# A nanobody against a putative Leptonema lipoprotein

The surface that this nanobody covered on its target, a putative lipoprotein from Leptonema, was mostly helical and largely hydrophobic, with a short polar loop alongside.

Target sequence: MARILVLAILTLLFTACHDPVEQKCLKICDKVVQCAASDQGAELQTRVRISCMDGCTIHQADILECYNENMECETLGKCMFNAIMSQY

Starting nanobody: QVQLQESGGGLVQAGGSLRLTCALSERIDGIFNMGWFRQPPGKEREFVASLWLMFNIEHYTDSVKGRFTISRDNAENTLYLQMNSLKTEDTAVYYCAANLRFGVFRAENVDYWGQGTQVTVSS

Predicted complex (target, then binder):
């Protein structure tokens, strides 16, 4: 009883300390960089990643309405644009 | 149909400045990039500068870095190219361009072209 309760509490604390917005945005923005700048030098890729993270952390709820991990790059671009540019 | 209209071209002495303007006939949802290409006499059209709207990133070809500045007025639906310290090799027809494609702005990815404006830089 006590050990199961302690494990359940630790699991809840671990998930509560997790930043799910940042973690989802990291995955989304990795794909954005792959789609938008994979053939570019590291400087431009870094600028795209930073800008993507800024927009994604603010607009994640809107992005998640259209995002899925299997999106084609063109569809991903439209999803990101509509969410970040506030045109929904 | 969306139309891009350039203005501000003309004849200028080397070392001088010009400001090109591109007006969009209407707001276009889904524009990823706006930018400028140029076609020097007897050469193919080449990239000059772009503004990545979603990321607010300015990107320039090496030969114009530090001399040209791209900017946009969202309220006026207008793109600008400020060209300073002009050189004779900057002589070209300058084209405004926009795309609906996610990615680096290239001529083959342009969805909307302007008609072009002549810039002539005399020595």
């Amino acid at each position: 009883m006590a050990r199961i309760l302690v494990l359940a509490i630790l699991t809840l604390l671990f998930t509560a300390c997790h930043d799910p917005v940042e973690q989802k945005c990291l995955k989304i923005c990795d794909k954005v960089v792959q789609c938008a700048a994979s053939d570019q030098g590291a400087e431009l890729q870094t600028r795209v990643r930073i800008s993507c993270m800024d927009g994604c952390t603010i607009h994640q709820a809107d992005i998640l309405e259209c995002y899925n991990e299997n999106m084609e790059c063109e569809t991903l671009g439209k999803c990101m644009f509509n969410a970040i540019m506030s045109q929904y | 149909q969306v139309q891009l209209q350039e203005s501000g071209g003309g004849l200028v002495q080397a070392g001088g400045s010009l400001r090109l303007t591109c007006a969009l006939s209407e707001r276009i949802d889904g524009i990823f990039n706006m930018g400028w290409f140029r076609q020097p006499p007897g050469k193919e059209r080449e990239f000059v500068a772009s503004l990545w709207l979603m990321f607010n990133i300015e990107h320039y070809t090496d030969s114009v870095k530090g001399r040209f500045t791209i900017s946009r007025d969202n309220a006026e639906n207008t793109l600008y190219l400020q060209m300073n310290s002009l050189k004779t090799e900057d002589t070209a027809v300058y084209y405004c361009a926009a795309n609906l494609r996610f990615g680096v702005f290239r001529a083959e990815n342009v969805d909307y072209w302007g008609q072009g404006t002549q810039v002539t830089v005399s020595s």

Numbering runs sequentially along each chain, without an antibody scheme. All structures and binding outcomes here were computed, not measured.

At the start, the binder's CDR2 lay over target residues R47 to C52 and M80 to I84. CDR1 met the target's G77 and F81, while CDR3 reached its V32 to Q40 stretch. Each variant was compared with the baseline, the best design up to that point.

## F32I and G103S

Carrying F32I and G103S, the binder was predicted to bind worse than the baseline. In CDR1, F32 had rested against target G77 and F81, while G103 in CDR3 grazed target C35 and A36. The variant could not be placed reliably, leaving its contacts unknown.

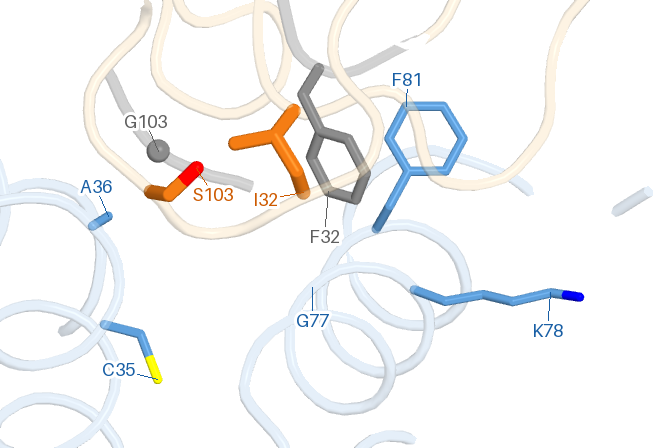
F32I and G103S near target C35, A36, G77 and F81, with old side chains gray, new ones orange and target residues blue. These views use one predicted model apiece and draw its polar contacts as dashes; only those that persist from model to model count as bonds in the text.

## E58T and V104T

Put simply, E58T with V104T was expected to tighten binding. Position 58 kept its backbone hydrogen bond to target R47. T104 retained valine's backbone bond to target A36 and added a hydrogen bond to target D39. A hydroxyl plausibly suited this polar loop, though neither replacement was isolated. Both entered the baseline.

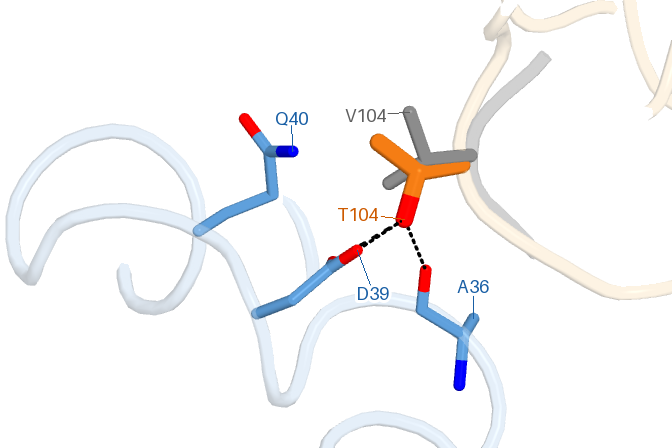
V104T beside target A36, D39 and Q40.

## D29Y and F102Y

In terms of predicted binding, D29Y with F102Y made the binder far inferior. D29 had only brushed target F81, but F102 had nestled among target V32, C35, A36, C73, L76 and G77. No trustworthy arrangement emerged. Tyrosine's hydroxyl may have suited that nonpolar pocket poorly, although D29Y could also have been responsible.

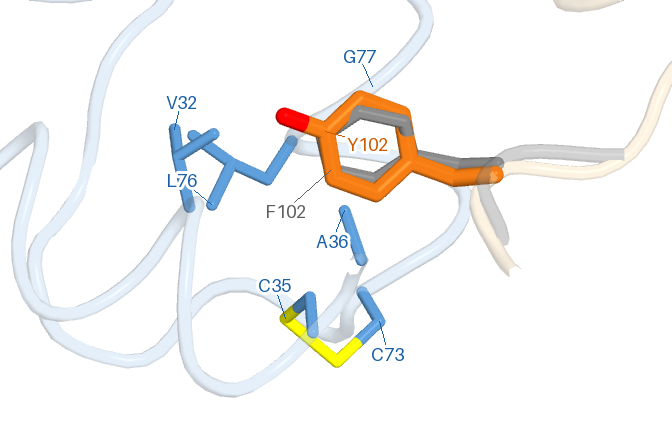
F102Y among target V32, C35, A36, C73, L76 and G77.

## N33T

N33T was a probable wash for binding and was not kept. Neither side chain at this CDR1 position touched the target consistently. The binder's T104 lost its backbone bond to target A36, apparently without cost.

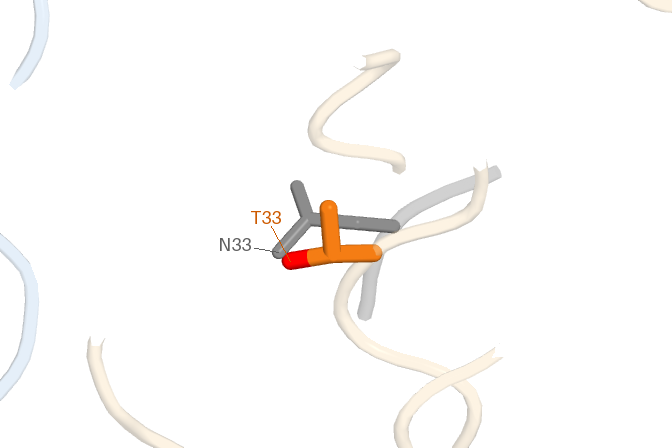
N33T, with no target residue close enough to draw.

## F55W and T104A

Next to the baseline, the F55W and T104A variant was predicted to bind far worse. F55 had fitted against target V32, V48, S51 and C52, and T104 had engaged the polar loop. With no dependable model, crowding by tryptophan and loss of threonine's contacts both remained possible causes.

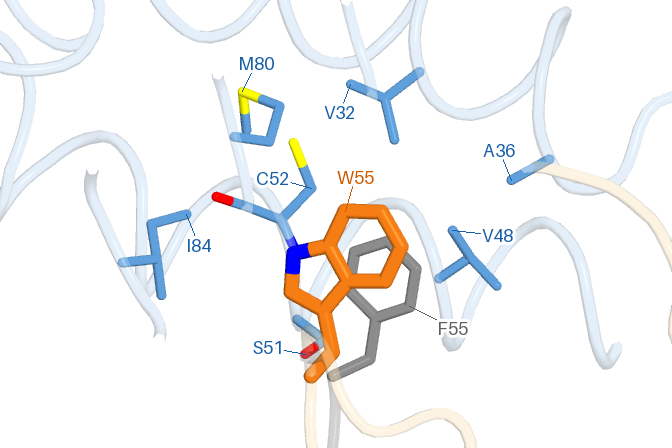
F55W near target V32, V48, S51 and C52.

## L53R

L53R was likely neutral for binding and was left behind. Leucine in CDR2 had skimmed target M85, and arginine skimmed both F81 and M85. So peripheral a position presumably had room for a charge.

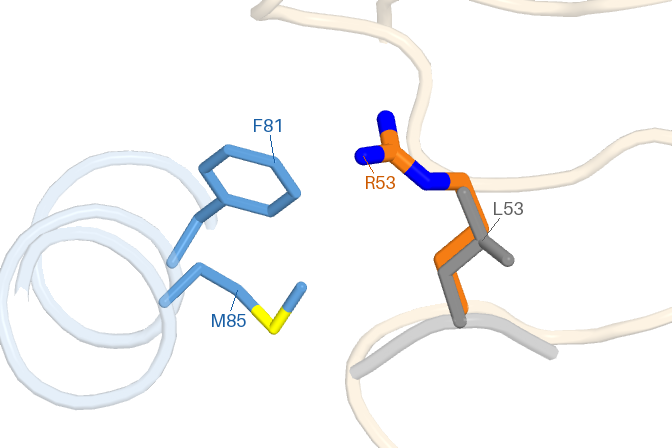
L53R beside target F81 and M85.

## F55L

With F55L, the binder was predicted to match the baseline, which stayed unchanged. Leucine lost target V32 but kept V48, S51, C52 and the backbone bond to S51. The binder's I57 gained contact with S51, while T104 lost its hydrogen bonds. An aromatic ring thus seemed dispensable at 55.

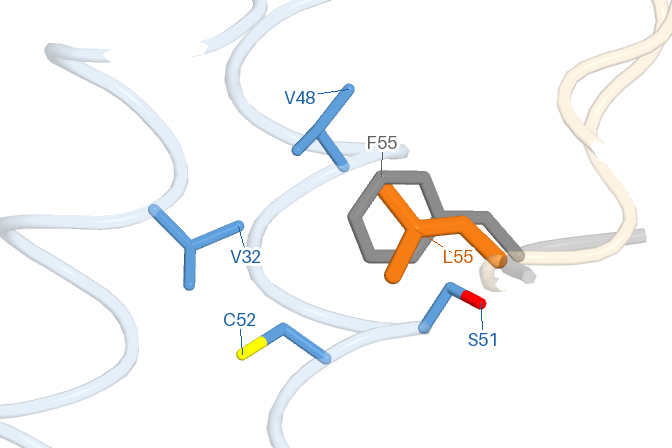
F55L against target V32, V48, S51 and C52.

## G30D and T58E

G30D with T58E left expected binding as before, and neither was adopted. Aspartate, like glycine, only grazed target F81. The restored glutamate still bonded to target R47 through its backbone, which may explain why either side chain served at 58.

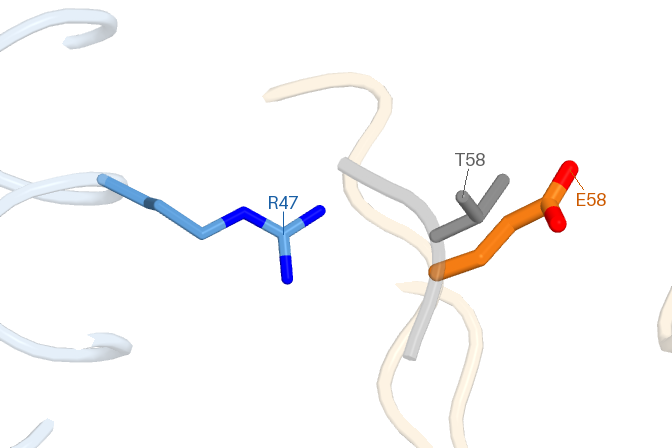
T58E beside target R47.

## F32S and H59W

F32S with H59W presumably made the binder inferior to the baseline. Serine gave up phenylalanine's contacts with target G77 and F81, and the binder's M54 lost target I84. Tryptophan reached target E43 and L44, where histidine had just brushed R47. Both variants replacing F32 fared worse, suggesting that its ring mattered, though each carried another replacement.

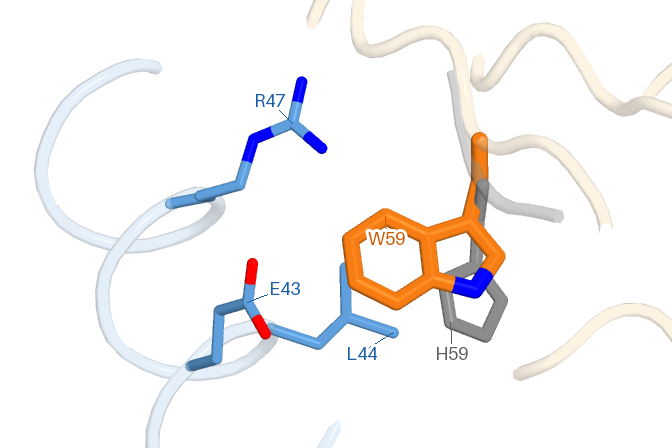
H59W near target E43, L44 and R47.

## N99M

N99M brought a probable improvement in binding and joined the baseline. Neither residue at this CDR3 position made lasting target contact. The binder's W52 gained target A37, while T104 lost its hydrogen bonds and R106 its salt bridge to target D39. These contacts did not readily explain the gain; methionine may have reshaped the loop.

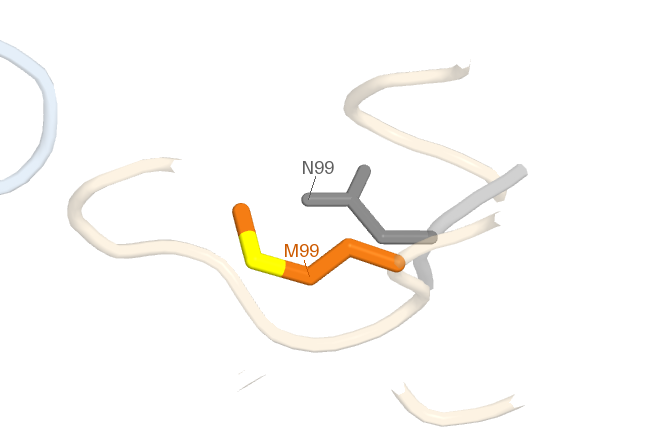
N99M, with no target residue close enough to draw.

## F105I and R106K

Against the new baseline, the F105I and R106K variant bound worse in the prediction. Position 105 stayed clear of the target, and lysine formed a salt bridge with target D39, which arginine had only skimmed. However, the binder's W52, H59 and F102 lost target A37, L44 and C73, respectively. That lost packing may have outweighed the salt bridge.

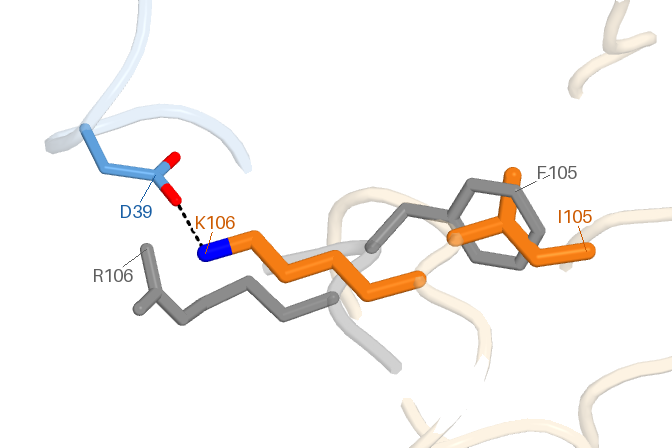
R106K and F105I, shown with target D39.

## F102L and F105I

F102L with F105I was likely very detrimental to binding. Leucine kept target A36 and G77 but lost V32, C35 and C73. Although I105 made no consistent contact, the binder's W52 and H59 again lost target A37 and L44. This recurrence hinted that F105 supported the binding loops indirectly.

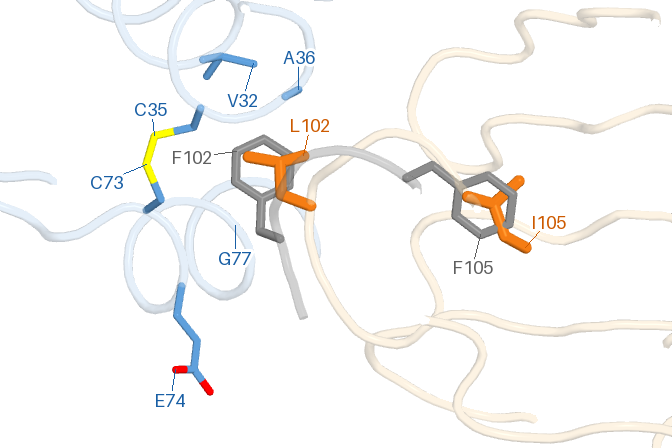
F102L and F105I, shown with target V32, C35, A36, C73 and G77.

## G30K and G103H

Carrying G30K and G103H, the binder was predicted to bind better. Where glycine had grazed target F81, lysine lay against it and hydrogen-bonded to target N82, fitting chemistry for a long hydrocarbon chain with a polar tip. H103, like glycine, only brushed target C35 and A36, but neighbouring T104 gained a backbone bond to C35. Both replacements were carried forward, their separate contributions unknown.

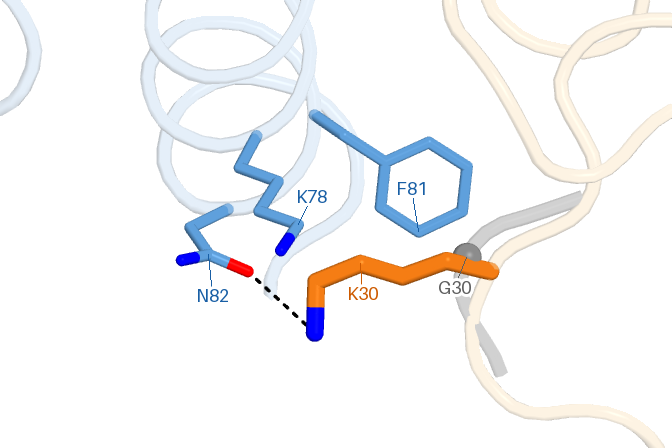
G30K beside target K78, F81 and N82.

## I31F and R106L

I31F with R106L was expected to loosen binding. Position 31 still only skimmed target F81, while leucine sat closer against target D39, a poor chemical match. The binder's K30 lost target F81 and N82, and F55 lost its bond to target S51. The bulkier F31 may have disturbed CDR1, but was not tested alone.

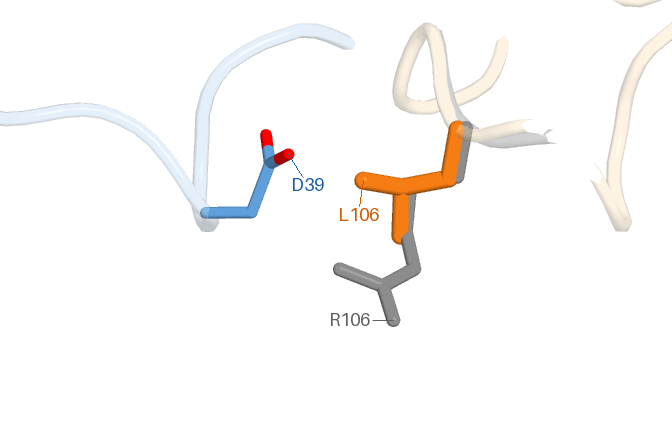
R106L beside target D39.

## D29N and F102L

For predicted binding, D29N with F102L was on par with the baseline and was not retained. N29 lost aspartate's faint contact with target F81. This time L102 reached target C35, C73, L76 and G77, though not V32 or A36, and the binder's R101 gained target E74. Leucine could evidently serve here, so the earlier large drop may have depended on F105I or the older baseline.

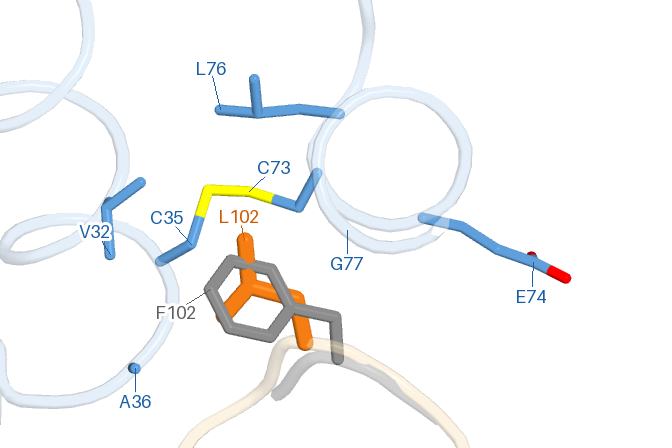
F102L among target V32, C35, A36, C73, E74, L76 and G77.

## R106K

R106K alone was likely neutral for binding and was not kept. Lysine touched target D39 more closely than arginine had, without a salt bridge. This cast further suspicion on F105I in their earlier pairing, although the baseline had since changed.

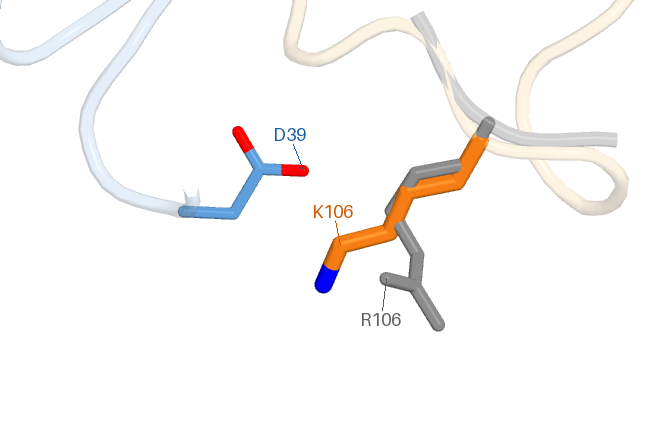
R106K beside target D39.

## The final design

The best design carried G30K, E58T, N99M, G103H and V104T. It was predicted to bind far better than the starting nanobody, with a confidently modelled interface.

Final sequence: QVQLQESGGGLVQAGGSLRLTCALSERIDKIFNMGWFRQPPGKEREFVASLWLMFNITHYTDSVKGRFTISRDNAENTLYLQMNSLKTEDTAVYYCAAMLRFHTFRAENVDYWGQGTQVTVSS

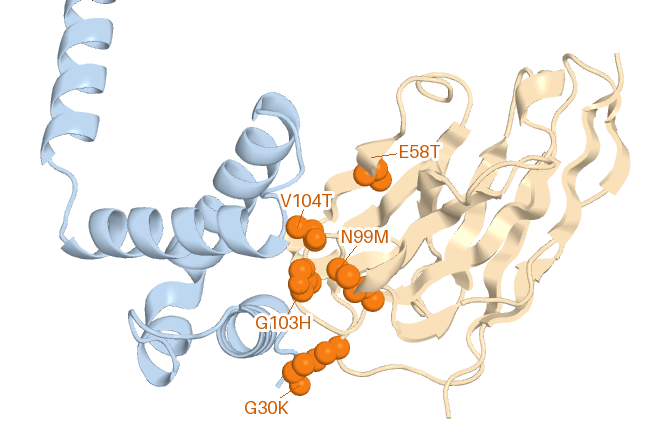
The final complex, with the target pale blue, the binder pale orange and side chains that differ from the start as orange spheres.

## What this target wants from a binder

The predictions favored hydrophobic coverage of the helices. The binder's F32 covered target G77 and F81, F55 lay by target V48 and C52, and F102 occupied the pocket around target C35 and C73. Leucine was tolerated at 55 and, in one setting, at 102. The binder's W52, M54 and I57 completed this nonpolar surface but were never varied.

Around the edges, the predictions favored designs with lysine at 30, reaching target F81 and N82, and threonine at 104, beside target D39. Backbone hydrogen bonds tied binder positions 55, 58 and 104 to target S51, R47 and C35, whereas a salt bridge to D39 appeared dispensable. Methionine was favored at 99 despite making no steady contact.

The predictions argued against shrinking F32, enlarging F55, adding a hydroxyl to F102, replacing F105 with isoleucine, or combining I31F with R106L. Each warning came from paired replacements, so none convicted a single residue.